A tyrosine on a loop, with a histidine and a proline just after it, marks one edge of this binding site on a bacterial acylneuraminate cytidylyltransferase. The binder is a 73-residue miniprotein. All structures and effects described here come from computation, not experiment.

Target sequence: MGSNRLPGKVLKSIGDRPLLAHVLDRLKKLYHPATVVVATSTEPADDQIEKFCKERGETCFRGSELNVLDRYYRAAVQYGMDPVVRLTADNPFVDVNELDRLLVLRTQAGAEYAHSFPSLPVGVGAEVFTFRALETSHREGHESHHLEHVNEFIQENPQRFPTSVLEVSPNKNRPEVRLTVDTLEDYRRACFVAENATFPVSTQEAIRLCSQFA

Starting binder: MKDYASMSIRELAEEYARLWEEYKGQPPGIIIDDDGESAGSSRRAGREGKRQSAEAGDAFVEVRDLLIERLAQ

The two are predicted to dock like this:
């Protein structure tokens, strides 16, 4: 299970909708046509995530709790995904404009892996890898951290997987700002941001609101 | 660098189609997992990649946003 999973967390609300809904609803603004799948475990605690997806008409895939790499690989095979974007539901403020730019960068650069993590606030960026990178990881990644963290075999082998890192405009380049939801303080900050903006809040406005929360 | 703000809706649509055709790639699959943040990934990833401006991505988003704005009026 990404070892620190709290299944009910992603269904907890900020503003007028659950964390998972924030991500799903933001993705409706993505310009690249995409197959979107919520991937969760087969454990009974995650039945509520599948139920949530069904009630919204969203696709849900269920796989191994502990082998996250296998869950990703099997979802990508079942839905014919190449490339694969990884998002997590504890990141309700993901920037889909920057995700569109990231996807263009990967194609432009011919990269096997691309991400925006060092350029954007925590929880705002994304990553994309080719199916070949995922399949190679699934075949060759044998360490426990490779199984648990889908991207670590790729990140550890940059000579095998040409990698691009998206640069963003200075007004979004605030990697010290925290917009992910893990702790109670994170949750309170996310509530403040969601309650003081019209959905979907822009990254620039979310950064501004974070400065007011403290 | 083109001045998209001065383009007509038709010119923006043509430029959009050109950028899309050049850079479209395969439609992505998006997997949203409920496993939580990957703080280690973020730090590790920051050390390993070539930092690049995405001029085509900038143009693509700018042209799209202008089209949406003008068509919504």
């Amino acid at each position: 299970m990404g070892s620190n999973r709290l299944p009910g967390k992603v269904l907890k609300s900020i503003g007028d909708r659950p964390l998972l809904a924030h991500v799903l609803d933001r993705l409706k603004k993505l310009y690249h046509p995409a197959t979107v799948v919520v991937a969760t475990s087969t454990e009974p605690a995650d039945d509520q995530i599948e139920k949530f997806c069904k009630e919204r008409g969203e696709t849900c895939f269920r796989g191994s709790e502990l082998n996250v790499l296998d869950r990703y690989y099997r979802a990508a095979v079942q839905y014919g995904m190449d490339p694969v974007v990884r998002l997590t539901a504890d990141n309700p403020f993901v920037d889909v404009n920057e995700l569109d730019r990231l996807l263009v960068l990967r194609t432009q650069a011919g990269a096997e892996y691309a991400h925006s993590f060092p350029s954007l606030p925590v929880g705002v960026g994304a990553e994309v890898f080719t199916f070949r990178a995922l399949e190679t990881s699934h075949r060759e990644g044998h360490e426990s951290h490779h199984l648990e963290h889908v991207n670590e075999f790729i990140q550890e082998n940059p000579q095998r997987f040409p990698t691009s890192v998206l640069e963003v405009s200075p007004n979004k380049n605030r990697p010290e700002v925290r917009l992910t939801v893990d702790t109670l303080e994170d949750y309170r900050r996310a509530c403040f941001v969601a309650e003081n903006a019209t959905f979907p809040v822009s990254t620039q406005e979310a950064i501004r609101l974070c400065s007011q929360f403290a | 660098m083109k001045d998209y703000a001065s383009m007509s809706i038709r010119e923006l649509a043509e430029e959009y189609a050109r950028l899309w055709e050049e850079y479209k790639g395969q439609p992505p699959g998006i997997i949203i997992d409920d496993d939580g943040e990957s703080a280690g990934s973020s730090r590790r990833a920051g050390r390993e990649g070539k930092r690049q401006s995405a001029e085509a991505g900038d143009a693509f988003v700018e042209v799209r946003d202008l089209l949406i704005e003008r068509l919504a009026q």

The binder's first strand, Gly29 to Asp33, runs between the target strands bearing Val37 and Val85, while its second pairs with the target strand around Val165. Its helices lie against target Tyr31, His32 and the helix bearing Arg101 and Val104. Each candidate is built on, and compared with, the incumbent, the best design so far.

## Candidate 1: D35E

D35E is predicted to be neutral. Binder Asp35 forms salt bridges with target Arg5 and Arg71, whereas the longer glutamate only grazes the target. Those bridges appear dispensable here, and the starting design remains the incumbent.

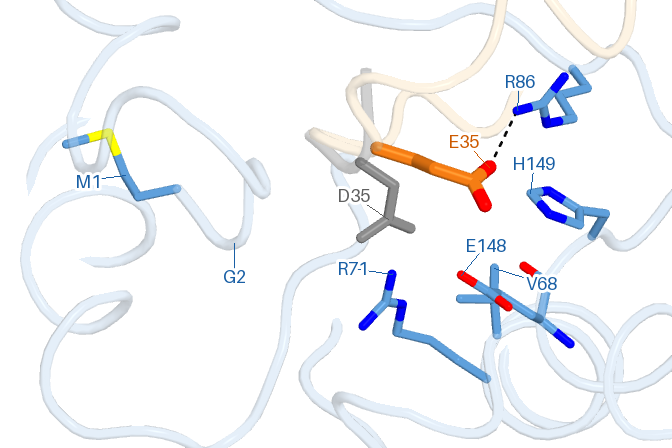
D35E near target Val68, Arg71 and Arg86, with the old side chain gray, the new one orange and target residues blue. Throughout, dashed lines are the polar contacts of just the one model drawn; the text goes by what most predictions agree on, which may be fewer bonds.

## Candidate 2: K24L

K24L is expected to enhance affinity greatly. Lys24, in the binder's first helix, hardly reaches target His32, but leucine packs against both His32 and Leu103. A nonpolar side chain probably buries this patch more easily than a charged one. This becomes the incumbent.

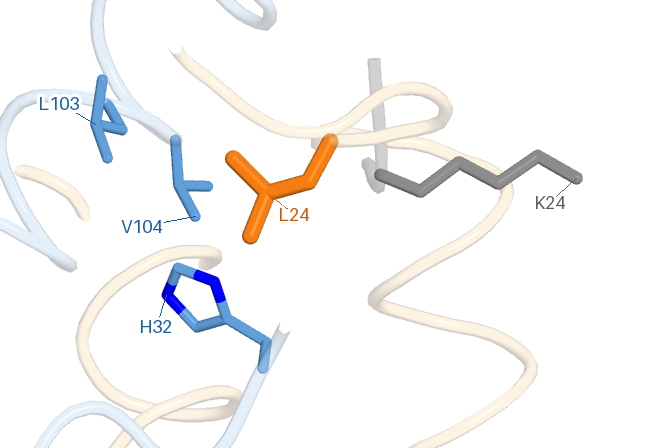
K24L with target His32, Leu103 and Val104.

## Candidate 3: G57F

G57F scores level with the incumbent. In the binder's second helix, glycine offers little contact, while phenylalanine rests on target Asp100, Arg101 and Val104. Binder Tyr16 and Tyr23 lose hydrogen bonds, perhaps cancelling the gain. The edit is not kept.

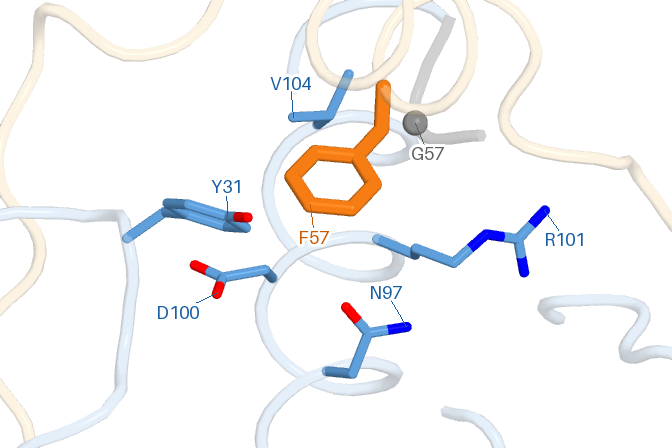
G57F with target Asp100, Arg101 and Val104.

## Candidate 4: P28Y

P28Y is predicted to be deleterious. Just before the binder's first strand, tyrosine retains proline's contacts with target His32, Ala34 and Leu103, adds Pro83 and Val85, and hydrogen bonds to His32. Binder Gln26 and Pro27 lose contacts, so the larger ring may strain its own loop.

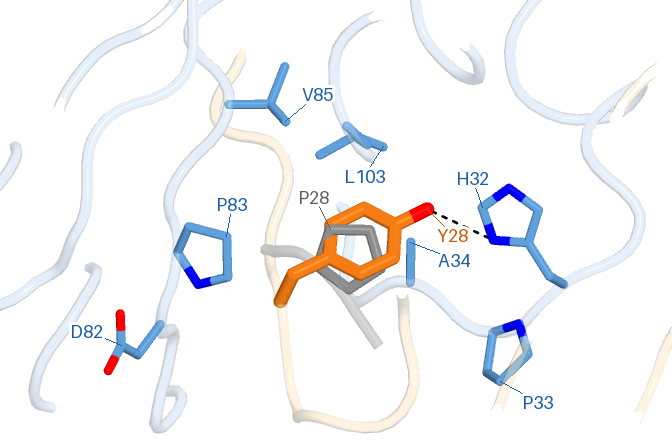
P28Y with target His32, Ala34, Pro83, Val85 and Leu103.

## Candidate 5: I31M

The predicted effect of I31M is neutral. This binder strand residue packs against target Tyr72, Met81 and Val84, and methionine also reaches Val37, Ala39 and Ala75. The pocket seems content with either hydrophobic side chain. Isoleucine stays.

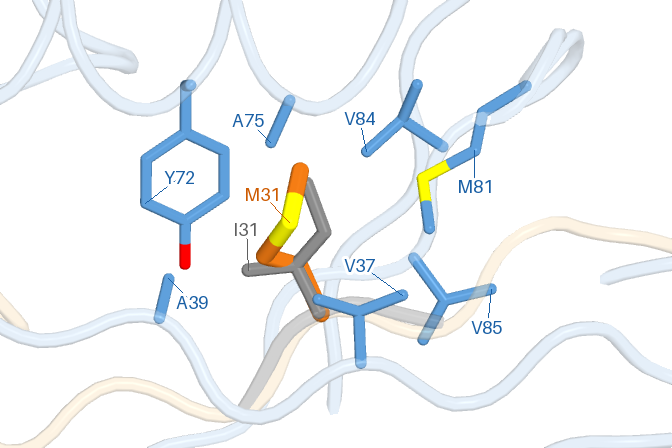
I31M with target Tyr72, Ala75, Met81 and Val84.

## Candidate 6: I31M+E48K

I31M+E48K scores far below the incumbent. Met31 sits much as before. In a binder loop, Glu48 brushes target His115, Gln155 and Pro158, while lysine makes no lasting contact. Since I31M alone is neutral, suspicion falls on the charge reversal, although such faint contacts hardly explain the drop.

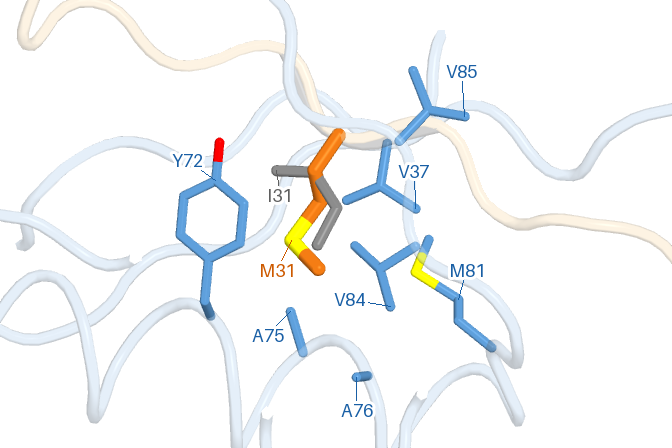
I31M with target Tyr72, Ala75, Met81 and Val84.

## Candidate 7: G57P

G57P is expected to reduce affinity sharply. Proline loses even glycine's light contact with target Arg101 and Val104. The whole binder shifts, and its Tyr23 leaves target Val104. Lacking a backbone NH, proline probably distorts the second helix.

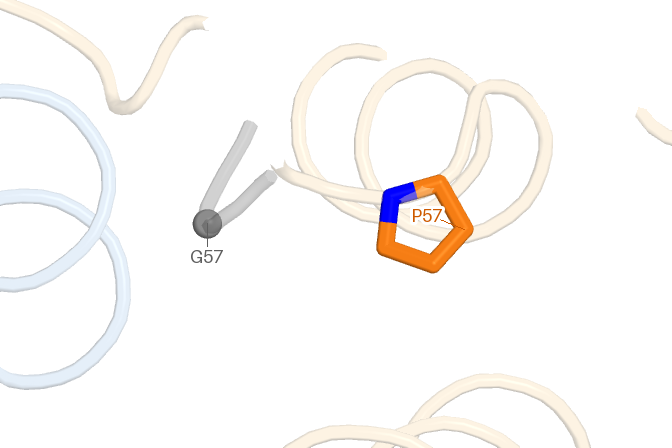
G57P, with the old binder laid onto the new pose and no target residue close enough to draw.

## Candidate 8: P27E+I31M

P27E+I31M is predicted to make little difference. Binder loop residue Pro27 touches target Pro33; glutamate adds Ala34 and hydrogen bonds to Thr35, while Met31 fills its usual pocket. The new bonds may only repay the water that glutamate sheds. Neither edit is kept.

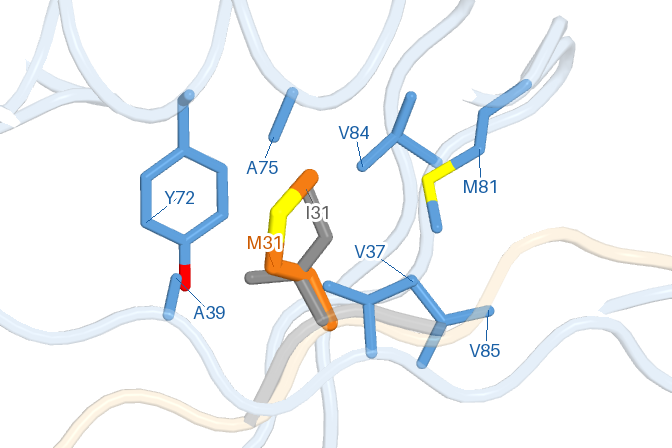
I31M with target Val37, Ala39, Tyr72 and Met81.

## Candidate 9: Y23F+F60E

Y23F+F60E is predicted to be strongly deleterious. In the binder's first helix, Phe23 keeps target Gln108 but loses tyrosine's contacts with Val104 and Thr107. In the second, Phe60 covers target His32, Asp100 and Val104, and glutamate abandons them. An acid near Asp100 is plausibly unwelcome, but either edit could be responsible.

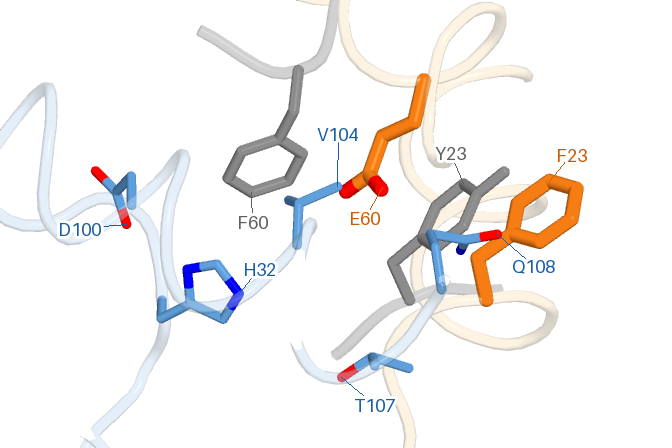
Y23F+F60E with target His32, Asp100, Val104, Thr107 and Gln108.

## Candidate 10: E48D

E48D scores about the same as the incumbent. The shorter acid only skims target Gln155, and binder Arg44 gains a salt bridge with target Glu156. Taken with E48K, this suggests that charge matters more than reach here. Glutamate stays.

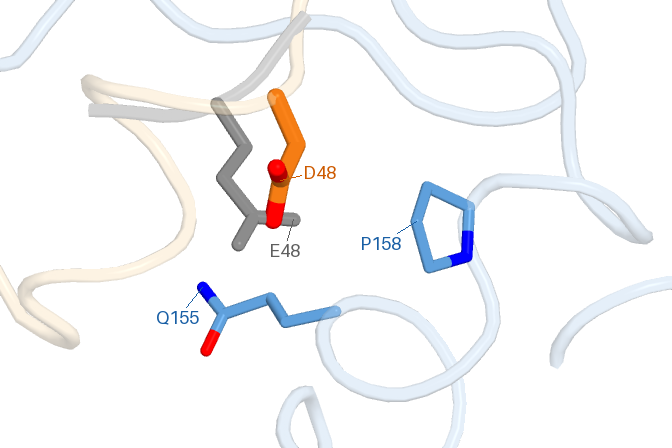
E48D with target Gln155 and Pro158.

## Candidate 11: Y23S+R51S

A large loss of affinity is predicted for Y23S+R51S. Ser23 keeps only target Val104. On the binder's second strand, Arg51 lies across target Pro118, Val165 and Glu167, whereas serine just hydrogen bonds to Glu167. Both edits remove packing surface, and their effects cannot be separated.

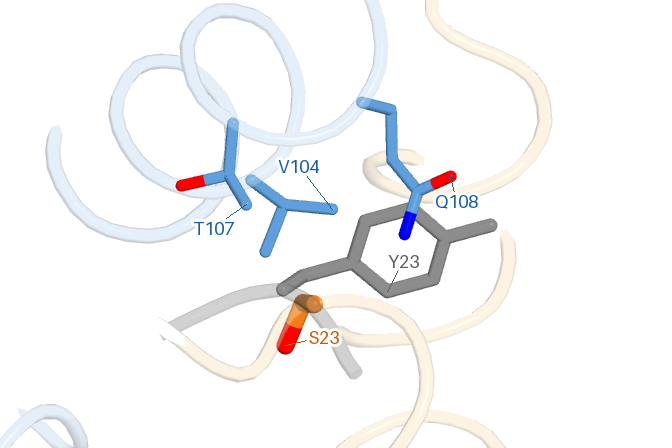
Y23S with target Val104, Thr107 and Gln108.

## Candidate 12: Y23M+G57H

Y23M+G57H scores far below the incumbent. The original binder residues both lie by target Val104, but the variant cannot be placed reliably, so its contacts offer no explanation. Every candidate that replaces Tyr23 so far fares badly, though always with a second edit.

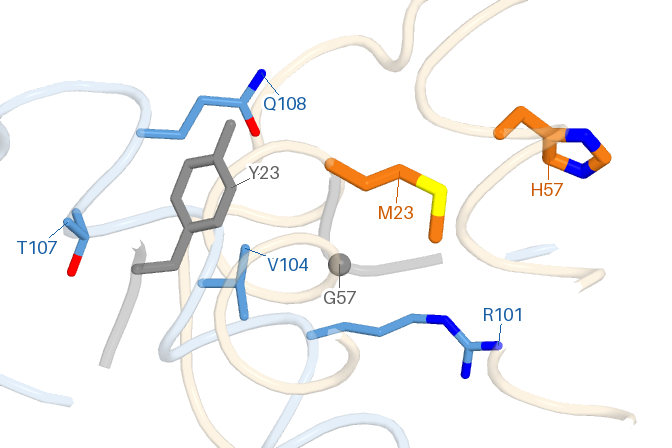
Y23M+G57H laid onto the earlier design's pose, with target Arg101, Val104, Thr107 and Gln108.

## Candidate 13: V61Q

V61Q is expected to reduce affinity. From the binder's second helix, valine packs against target Asn97 and Arg101. Glutamine keeps Arg101 and hydrogen bonds to the Asn97 backbone, but binder Trp20 and Tyr23 lose packing. A compact nonpolar residue may seat the helices better.

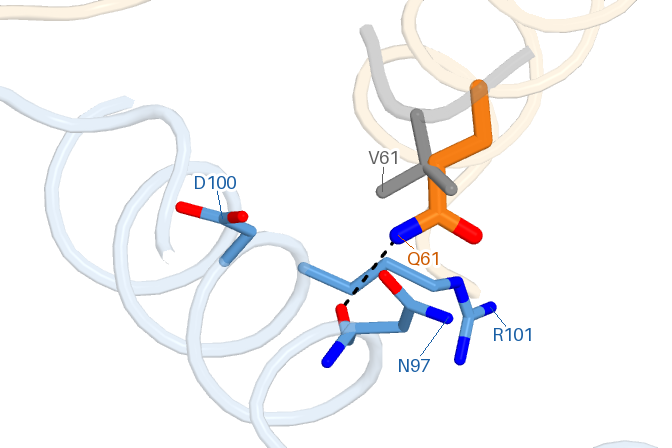
V61Q with target Asn97, Asp100 and Arg101.

## Candidate 14: P28Y+G57F

P28Y+G57F is predicted to be beneficial. Tyr28 extends proline's footprint to target Pro33, Pro83 and Val85. Phe57 packs against target Asp100, Arg101 and Val104 and, unlike in the single edit, Tyr31. Separately these edits are deleterious and neutral, so the gain appears cooperative, perhaps because both rings settle around the same target loop. Both join K24L in the new incumbent.

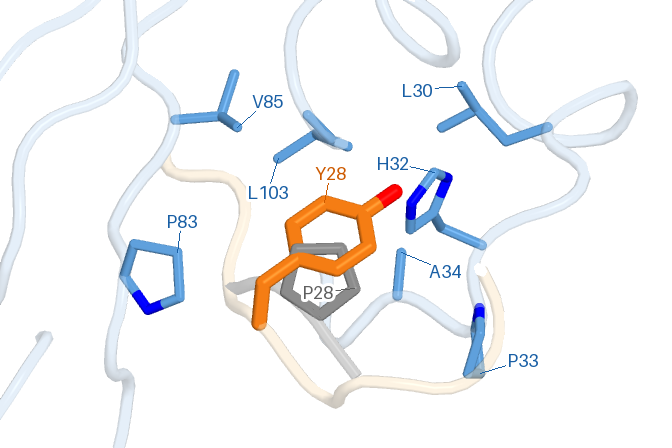
P28Y with target His32, Pro33, Pro83, Val85 and Leu103.

## Candidate 15: R51K

R51K is neutral in the predictions and is not kept. Lysine packs against target Val165 and Glu167 just as arginine does. A long, positive side chain of either kind seems to suit this spot beside an acid.

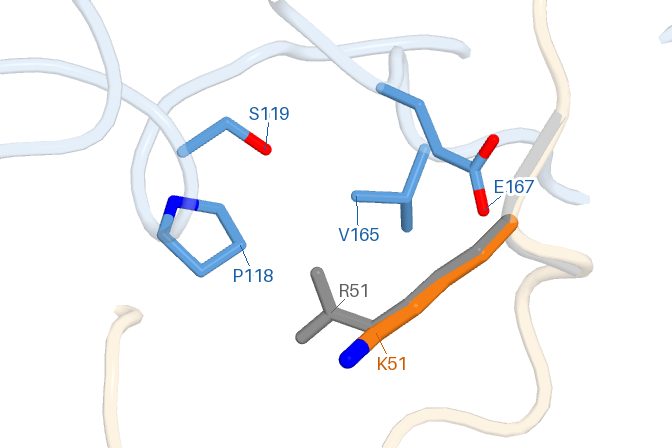
R51K with target Pro118, Val165 and Glu167.

## Candidate 16: I30Y+D35V

I30Y+D35V is expected to reduce affinity greatly. Binder Ile30 nestles among target Leu27, Ala34, Val36, Val85 and Leu87. Tyrosine loses Leu87 and reaches toward Leu30, His32 and Leu99. Val35 keeps target Val68 but cannot pair with Arg71. D35E tolerated losing that bridge earlier, so crowding by Tyr30 is the likelier cause, though unproven.

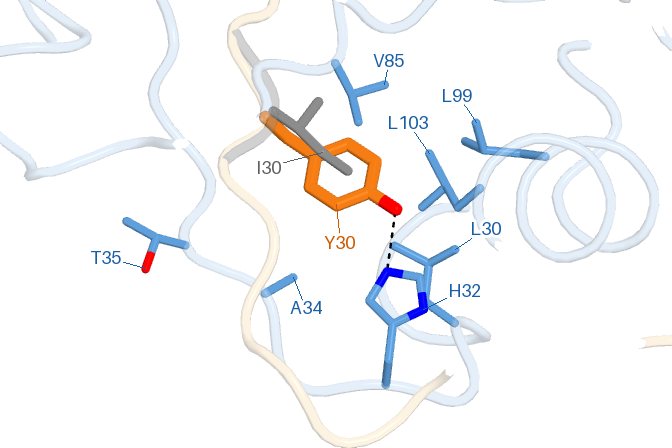
I30Y with target Leu30, His32, Ala34, Val85 and Leu99.

## Candidate 17: I30T+Q52H

I30T+Q52H is predicted to be strongly deleterious. Threonine loses target Ala34 and puts a hydroxyl in the hydrophobic pocket. On the binder's second strand, His52 preserves glutamine's packing on target Leu105 and its hydrogen bond to Ser164. The pocket change looks more costly, but neither edit is tested alone.

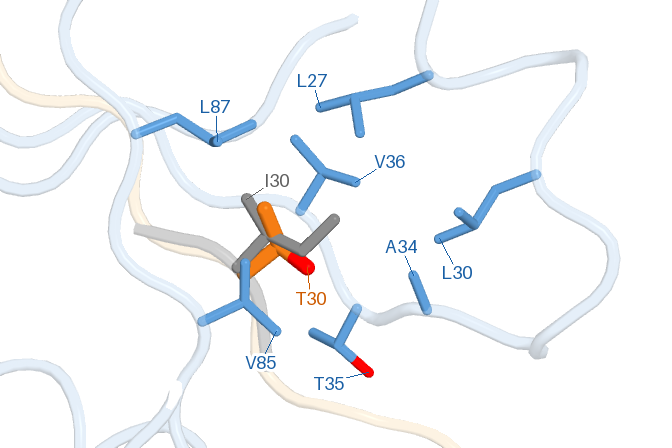
I30T with target Leu27, Ala34, Val36, Val85 and Leu87.

## Candidate 18: F57L

F57L scores far below the incumbent. Leucine retains target Arg101 and Val104 but loses Tyr31 and Asp100. With Tyr28 present in the binder, the aromatic ring's breadth appears necessary to span this surface.

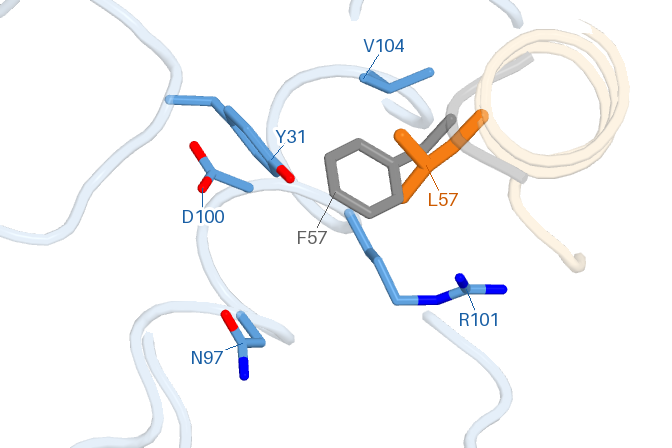
F57L with target Tyr31, Asp100, Arg101 and Val104.

## What the target wants

The best design is candidate 14, which carries K24L+P28Y+G57F and scores far above the start, with a confidently modelled interface.

Final binder: MKDYASMSIRELAEEYARLWEEYLGQPYGIIIDDDGESAGSSRRAGREGKRQSAEAFDAFVEVRDLLIERLAQ

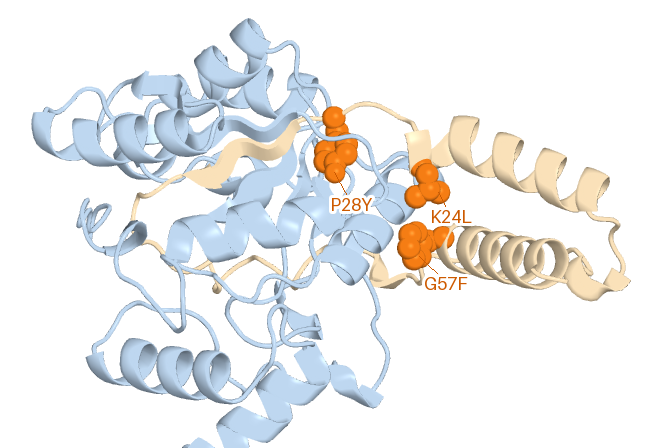
The final complex, with the target pale blue, the binder pale orange and side chains that differ from the start as orange spheres.

The predictions favor a binder anchored by backbone pairing along residues 29 to 33 and 50 to 52. Binder Ile30 and Ile32 fill hydrophobic pockets, position 31 accepts isoleucine or methionine, and Asp33, never varied, pairs with target Arg86.

The predicted gains come around target Tyr31, His32, Leu103 and Val104. Here the binder does best with leucine at 24, tyrosine at 28 together with phenylalanine at 57, and compact valine at 61. Binder Tyr23, Phe60, an acid at 48 and a long basic residue at 51 look worth keeping, although the losses there come from paired edits.

The predictions argue against proline at 57, Tyr28 without Phe57, glutamine at 61 and, less certainly, a bulky or polar residue at 30. Added hydrogen bonds or wider contact do not by themselves ensure better predicted binding.